# Mutations in a minibinder against a YbjN domain-containing protein

The target was a YbjN domain-containing protein from Mycobacteriaceae.

Target sequence: MTDPESGADEILDRVYRVLHPVLPVTRESDGALTADYEGTLTSIRVVTIVTGLDVVSLSQVLAWDVAVNAKSRHLVDGLAQKSLFGNILLIAKGRKADVLLRYNFPATGIDDDDALMTLLMMVFATGSDARKALGN

Starting binder sequence: SPRRPLFVFEFTPAELLDIFSAYAKKGGASFDGDALKPLSGNVRVEIFVEDEDDDAVTYSFDMTDDDGNTGIVTITVKKPKN

Co-folded model of the target and the binder:
């Protein structure tokens, strides 16, 4: 019996083992991990796109319910242009939006746990800096 | 197998380059990176099985960005042998 979530669970367990010694990591009821870096929360999921292609998907909410106007668009655009590790987006919900950071990378190709930790930490730091810049 | 997409995902072109490169290398394949050049921002990706035999699977990754620019990447990967 081949269960795609079984492979995803193994990859998430590796992420947990890498992060747990250095920062708080919570297992969520939906199967995701939540990593807490300096108060900035990252949701970590593994998505199997096709057999043998697993993508680690990181998501942060940097700000909730921001008014959509020229100022907020300009601020978010500036943060997005300066972001080294993460795609920073304004996701509209009518007249308001959330500001998200998203980052996706293939689960394969990072064989070294120290390299995996470094990449994850750079994304966490990018989000933390951007959240502070947004006043949160 | 149906002609409906297996999955729909959103990625940036830089993320797709990394994802396709890793997958093609693992399967001993290559892909046309020029398909990504017209794309920017968020890219909606629809994934199809185009062909499958005992030895290999061919996937199509049909991409559309928010501006309506499109691209297609096809990757053929060998199936694992026992």
């Amino acid at each position: 019996m081949t269960d795609p979530e079984s492979g995803a669970d193994e990859i998430l367990d590796r992420v947990y083992r890498v992060l747990h010694p250095v920062l708080p990591v919570t297992r969520e009821s939906d199967g995701a991990l939540t990593a807490d870096y300096e108060g900035t929360l990252t949701s970590i999921r593994v998505v199997t796109i096709v057999t043998g292609l697993d993508v680690v998907s990181l998501s942060q909410v940097l700000a909730w319910d921001v008014a959509v106007n020229a100022k907020s668009r300009h601020l978010v655009d500036g943060l997005a242009q300066k972001s080294l590790f993460g795609n920073i987006l304004l996701i509209a919900k009518g007249r308001k939006a959330d500001v998200l950071l998203r980052y996706n990378f293939p689960a394969t190709g990072i064989d070294d746990d120290d390299a995996l930790m470094t990449l994850l930490m750079m994304v966490f730091a990018t989000g933390s800096d951007a959240r502070k810049a947004l006043g949160n | 197998s149906p002609r409906r997409p297996l999955f729909v995902f959103e990625f940036t072109p830089a993320e797709l380059l990394d994802i396709f490169s890793a997958y093609a290398k693992k399967g001993g394949a290559s892909f046309d990176g020029d398909a990504l050049k017209p794309l920017s921002g968020n890219v909606r990706v629809e994934i199809f099985v185009e062909d499958e035999d005992d030895d290999a699977v061919t996937y199509s990754f049909d991409m559309t960005d928010d501006d309506g620019n499109t691209g297609i990447v096809t990757i053929t990967v060998k199936k694992p042998k026992n």

All structures and effects on binding described here were computed predictions, presumably reasonable but never measured.

## Design 1: I47V

After the I47V mutation, the binder was predicted to bind more tightly than the starting sequence. Binder Ile47, on the second strand, only grazed target Ile49 and Val50, and valine, one methylene group smaller, did the same. The contacts therefore did not explain the gain. This design became the parent, meaning the best sequence so far and the one in which the next mutation was made.

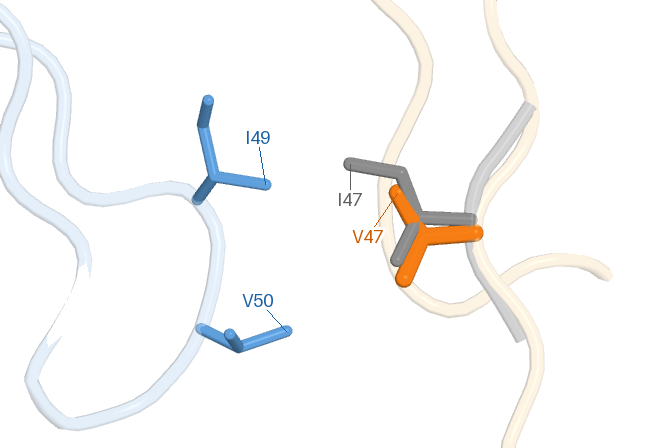
The I47V site, with the old side chain in gray, the new one in orange, and target Ile49 and Val50 in blue. Only one of the repeated predictions is pictured each time, with dashes for its possible hydrogen bonds; the text follows the consensus of the predictions, so the two can differ.

## Design 2: F7K

With F7K in place, predicted binding was much stronger than for the parent. On the binder's first strand, Phe7 had rested against target Val47 and Ile49, whereas lysine formed a hydrogen bond to the backbone of target Thr48. Elsewhere, binder Phe9 gained contact with target Val47 and binder Asp18 with target Pro106, while binder Phe61 left target Leu53. The site appeared to suit a long, positively charged side chain better than an aromatic ring. F7K was carried forward.

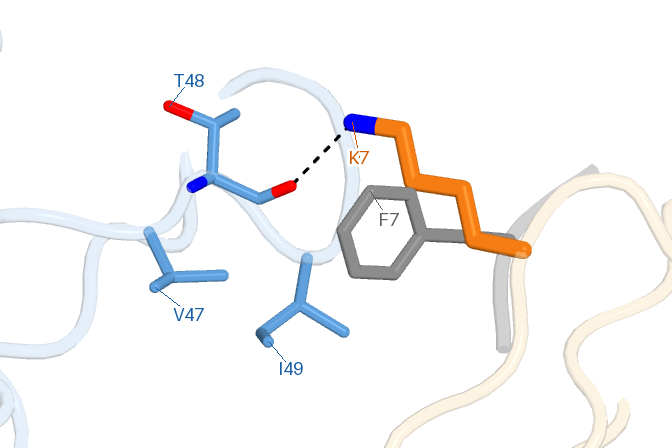
The F7K mutation beside target Val47, Thr48 and Ile49.

## Design 3: G33A

According to the model, G33A probably left recognition of the target intact. Position 33 lay in the binder's second helix, where neither glycine nor alanine made lasting contact with the target. Alanine generally favors a helix more than glycine does, but no benefit showed here, and the parent was retained.

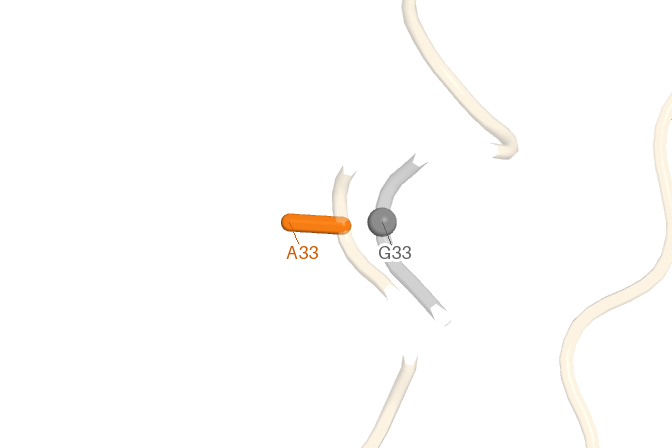
The G33A mutation, with no target residue near enough to be drawn.

## Design 4: E10D

The E10D variant was compared with the parent, and its predicted binding was judged equivalent. Binder Glu10, on the first strand, had only brushed target Arg102. Aspartate kept the negative charge on a shorter side chain and formed a backbone hydrogen bond to that arginine. The new bond brought no evident advantage, and Glu10 stayed.

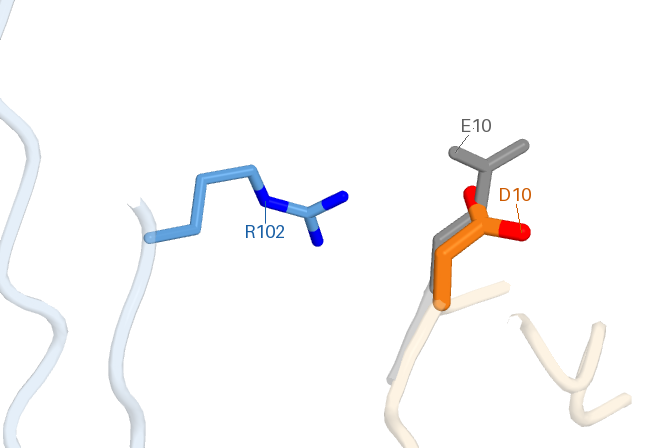
The E10D mutation next to target Arg102.

## Design 5: E15S

After E15S, the binder was expected to bind far more loosely. Glu15, in the binder's first helix, had lain against target Asn104 and hydrogen-bonded to both its backbone and its side chain. With serine, the model could not place the binder reliably, so no new contacts could be read. Serine was presumably too short to replace the glutamate's bonds, and the mutation was dropped.

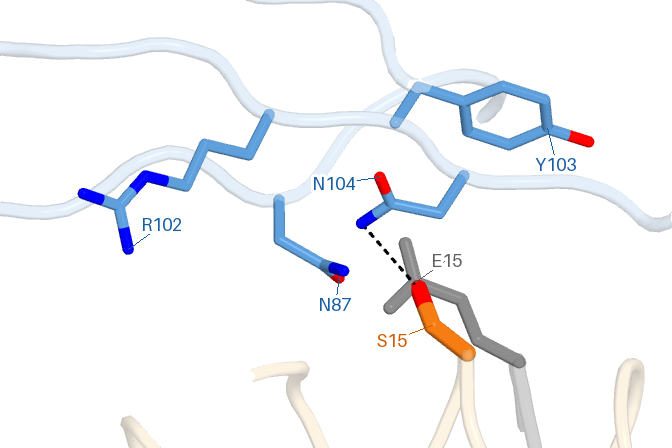
The E15S mutation with target Asn87, Arg102, Tyr103 and Asn104.

## Design 6: F9N

With F9N in place, modelled binding was about the same as for the parent. Binder Phe9, on the first strand, had packed against target Val47 and Ile49, which the smaller, polar asparagine scarcely reached. Meanwhile, binder Phe61 regained contact with target Leu53. Either the ring at position 9 contributed little or the regained contact offset its loss. The parent kept Phe9.

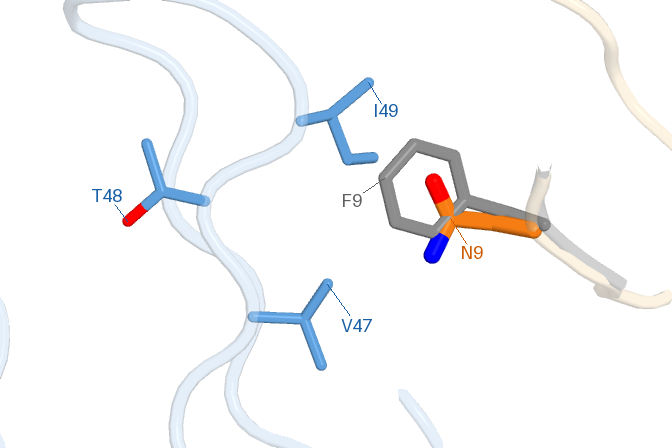
The F9N mutation alongside target Val47, Thr48 and Ile49.

## Design 7: Y23W

The model indicated that Y23W probably impaired recognition of the target. Tyr23, in the binder's first helix, had fitted against target Val50, Gly52 and Leu53 and hydrogen-bonded to the backbone of target Thr51. Tryptophan retained only the Leu53 contact. Its larger ring system, which lacks a hydroxyl, seemed a poorer match for this turn of the target chain, and it was not adopted.

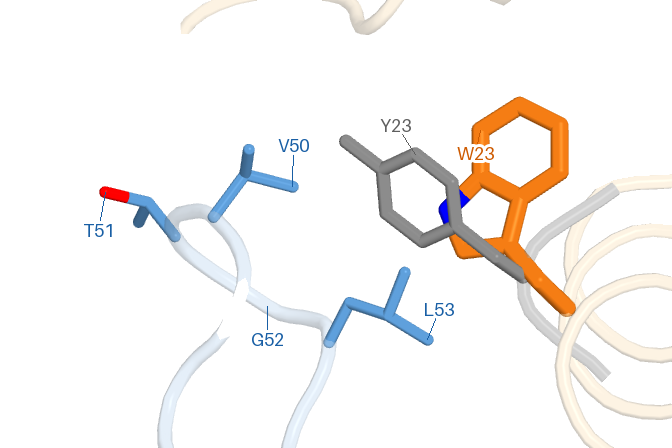
The Y23W mutation facing target Val50, Thr51, Gly52 and Leu53.

## Design 8: K7M

When the K7M variant was assessed against the parent, its computed binding was far worse. Binder Lys7 had donated a hydrogen bond to the backbone of target Thr48, while methionine made only glancing contact with target Thr48 and Ile49. Methionine resembles lysine in being long and flexible, but it carries no charge and its side chain donates no hydrogen bond. The comparison suggested that the charged end of lysine mattered, and Lys7 remained.

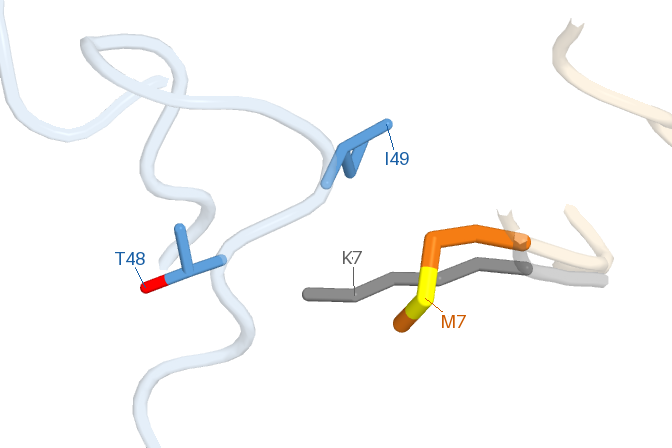
The K7M mutation near target Thr48 and Ile49.

## Design 9: K7R

After K7R, the binder was predicted to bind much as before. Arginine preserved the hydrogen bond to the backbone of target Thr48 and also leaned on target Ile49. Taken with the poorer results for phenylalanine and methionine, this pointed to a preference for a long, basic side chain at binder position 7. Arginine offered no clear advantage, so the parent was unchanged.

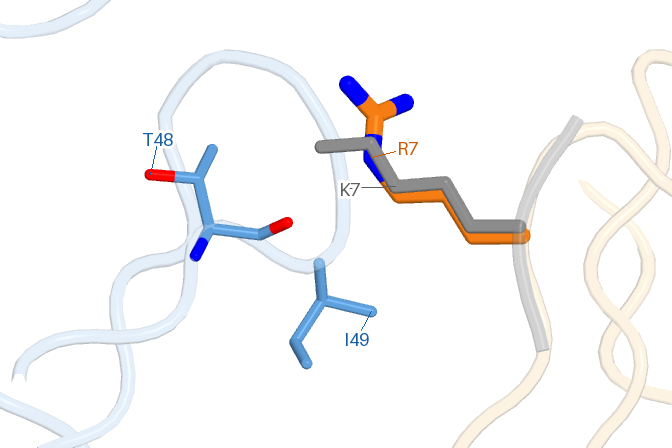
The K7R mutation near target Thr48 and Ile49.

## Design 10: K26L

With K26L in place, predicted binding was much weaker than for the parent. Lys26, in the binder's first helix, had hydrogen-bonded to the backbone of target Gly52, whereas leucine settled against target Thr108. Binder Tyr23, about one helical turn away, also lost its contact with target Gly52 and its bond to the backbone of target Thr51. The penalty may thus have come from disturbing a neighbor. Leucine was discarded.

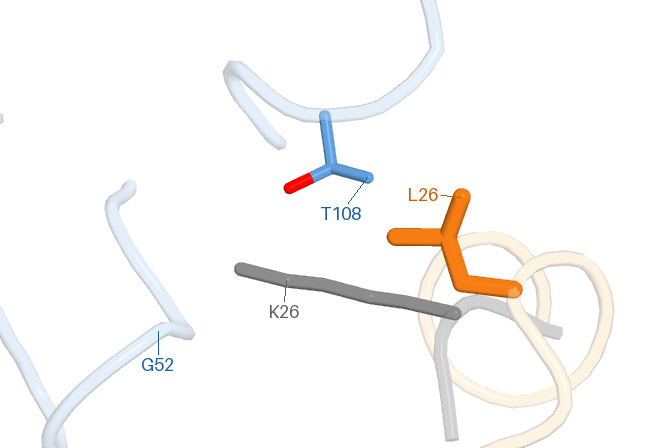
The K26L mutation with target Gly52 and Thr108.

## Design 11: E15A

Per the model, E15A probably impaired recognition severely. Alanine hardly reached target Asn104 and could not make the hydrogen bonds of binder Glu15. Further along the helix, binder Asp18 lost contact with target Pro106, as did binder Tyr23 with target Gly52. These wider losses suggested that the glutamate helped to seat the whole helix, and it was kept.

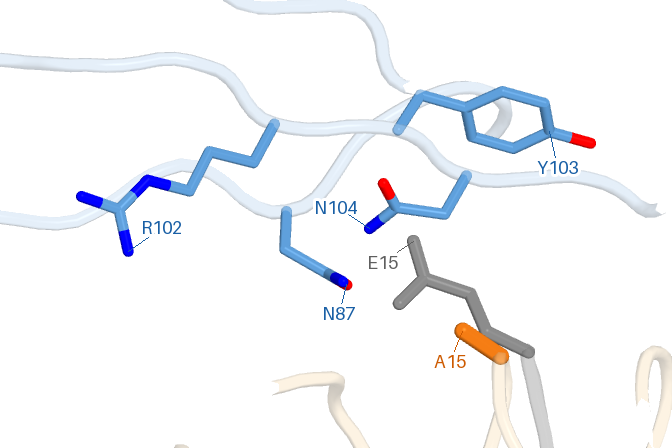
The E15A mutation with target Asn87, Arg102, Tyr103 and Asn104.

## Design 12: I19Y

The I19Y variant was weighed against the parent, and its predicted binding was judged far worse. Ile19, in the binder's first helix, had nestled against the hydrophobic side chains of target Leu53 and Val55. The tyrosine variant gave no trustworthy arrangement of the complex. A plausible reading was that a large ring with a polar tip could not fit the space that isoleucine filled. The parent retained Ile19.

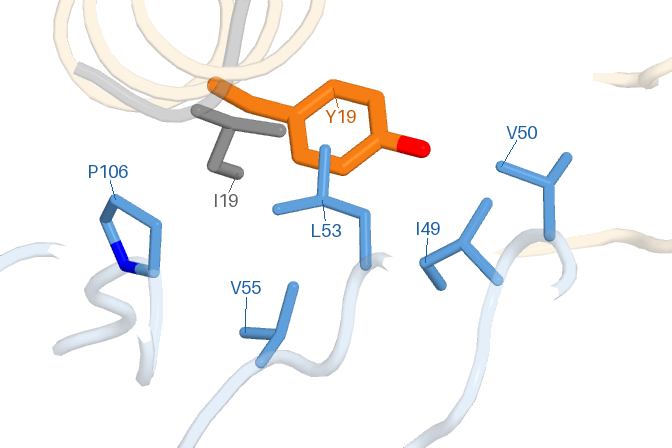
The I19Y mutation among target Ile49, Val50, Leu53, Val55 and Pro106.

## Design 13: K26Y

After K26Y, the binder was expected to hold the target far more loosely. Tyrosine exchanged the lysine's bond to the backbone of target Gly52 for packing against target Thr108 and Gly109. As with leucine, binder Tyr23 lost contact with target Gly52. In both cases, a bulky hydrophobic residue seemed to gain its own contacts at the expense of its neighbor's. The mutation was set aside.

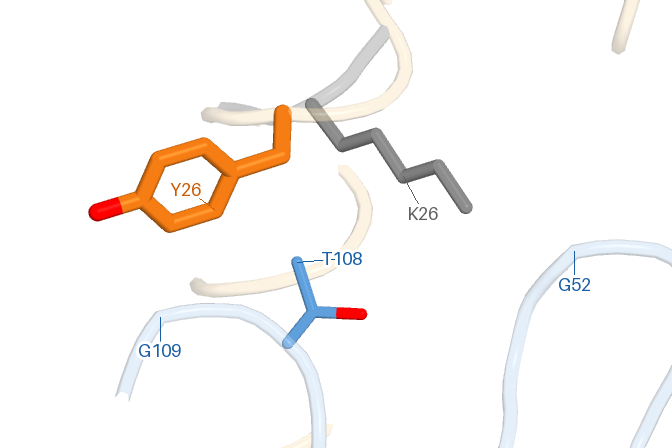
The K26Y mutation beside target Gly52, Thr108 and Gly109.

## Design 14: K26Q

With K26Q in place, computed binding roughly matched that of the parent. Glutamine maintained the hydrogen bond to the backbone of target Gly52 and also bonded to target Thr108. Since a neutral amide served as well as lysine, binder position 26 apparently did not need a positive charge. The added bond gave no clear gain, and Lys26 stayed.

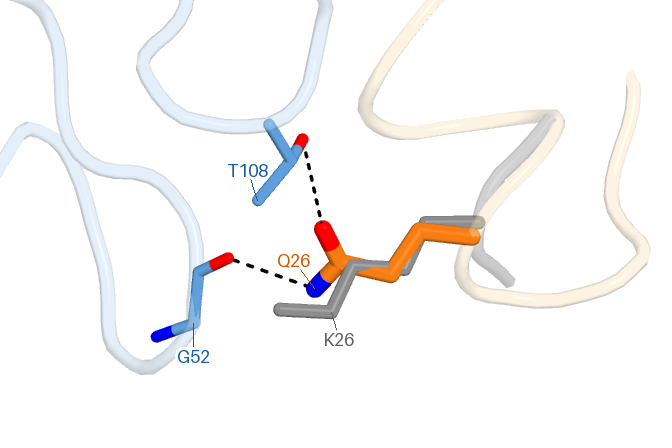
The K26Q mutation with target Gly52 and Thr108.

## Design 15: E15Y

According to the model, E15Y probably caused a large loss of recognition. Where binder Glu15 had bonded to target Asn104, tyrosine left the binder's placement too uncertain to interpret. Serine, alanine and tyrosine had all fared badly, so added bulk was no remedy. The site seemed to require the reach and hydrogen-bonding geometry of glutamate, which remained in the parent.

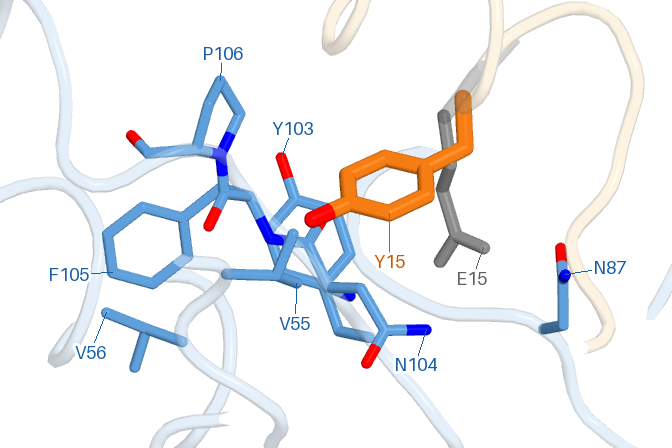
The E15Y mutation amid target residues including Val55, Asn87, Tyr103, Asn104 and Pro106.

## Design 16: F11A

The F11A variant was compared with the parent, and its predicted binding was judged better. Binder Phe11, on the first strand, had contacted target Ile49, Val55 and Asn104, while alanine only skimmed Asn104. However, binder Glu10 gained a salt bridge to target Arg102, binder Glu15 met target Tyr103, and binder Lys7 lay against target Ile49.

Binder Lys7 and Tyr23 lost their bonds to the backbone of target Thr48 and Thr51, respectively, and binder Phe9 left target Val47. Removing the ring may have let the interface settle into a better overall fit. F11A was carried forward into the new parent.

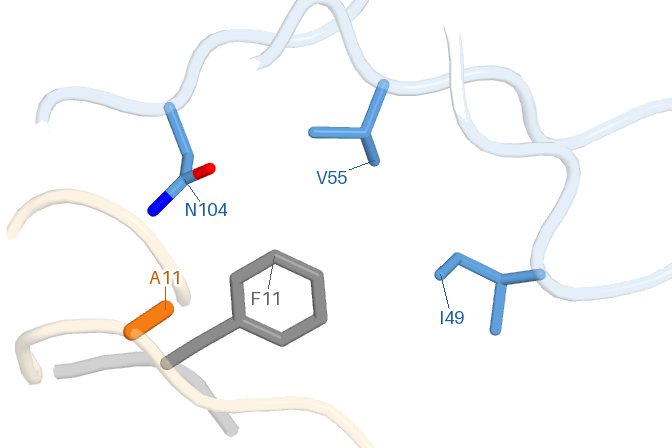
The F11A mutation facing target Ile49, Val55 and Asn104.

## Design 17: K26T

After K26T, the binder was predicted to bind about as well as the new parent. Threonine gave up the lysine's bond to the backbone of target Gly52 and made only faint contact with target Thr108. That bond therefore appeared dispensable, at least in this parent, which supported the inference that leucine and tyrosine had done harm by disturbing their surroundings. Lys26 was retained.

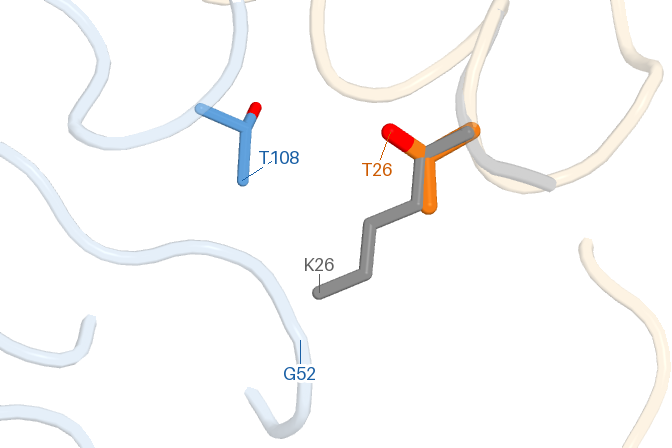
The K26T mutation near target Gly52 and Thr108.

## Design 18: Y59G

With Y59G in place, modelled binding was far weaker than for the parent. Tyr59, on the binder's third strand, had rested on target Val50, whereas glycine made no persistent contact with the target. The lost packing probably contributed, and glycine, a poor strand former, may also have loosened the binder's own sheet. The mutation was not kept.

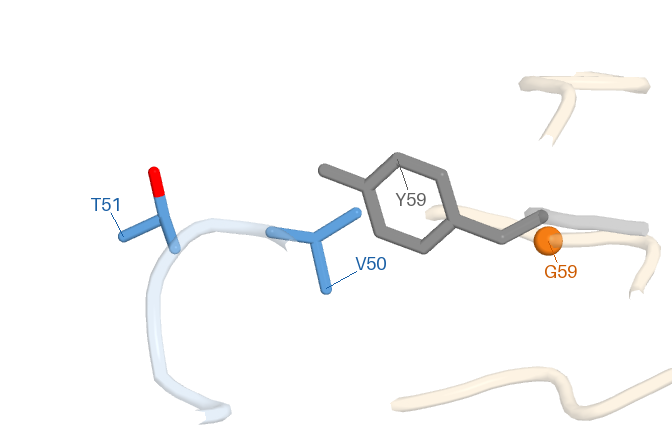
The Y59G mutation beside target Val50 and Thr51.

## The final design and what the target favored

The best design combined I47V, F7K and F11A. It was predicted to bind far better than the starting sequence, and its interface was modelled with confidence.

Final binder sequence: SPRRPLKVFEATPAELLDIFSAYAKKGGASFDGDALKPLSGNVRVEVFVEDEDDDAVTYSFDMTDDDGNTGIVTITVKKPKN

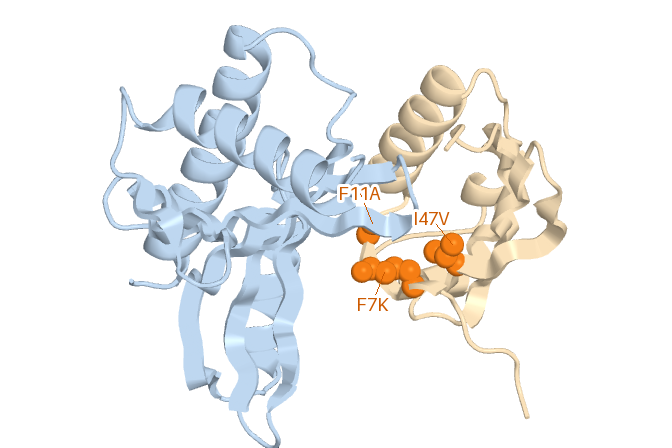
The final complex, with the target in pale blue, the binder in pale orange, and side chains that differ from the start as orange spheres.

The predictions favored an interface carried largely by the binder's first helix. They called for glutamate at position 15 to hydrogen-bond with target Asn104, an aliphatic isoleucine at 19 against target Leu53 and Val55, and tyrosine at 23 against target Val50, Gly52 and Leu53. On the binder's strands, they favored lysine or arginine at 7, a small alanine at 11, valine at 47, and the ring of Tyr59 against target Val50.

Binder positions 9, 10 and 33 tolerated the substitutions tried, and position 26 accepted the polar residues lysine, glutamine and threonine. In the binder, the predictions argued against replacing Glu15, placing larger rings at 19 or 23, removing the side chain at 59, and putting bulky hydrophobic residues at 7 or 26.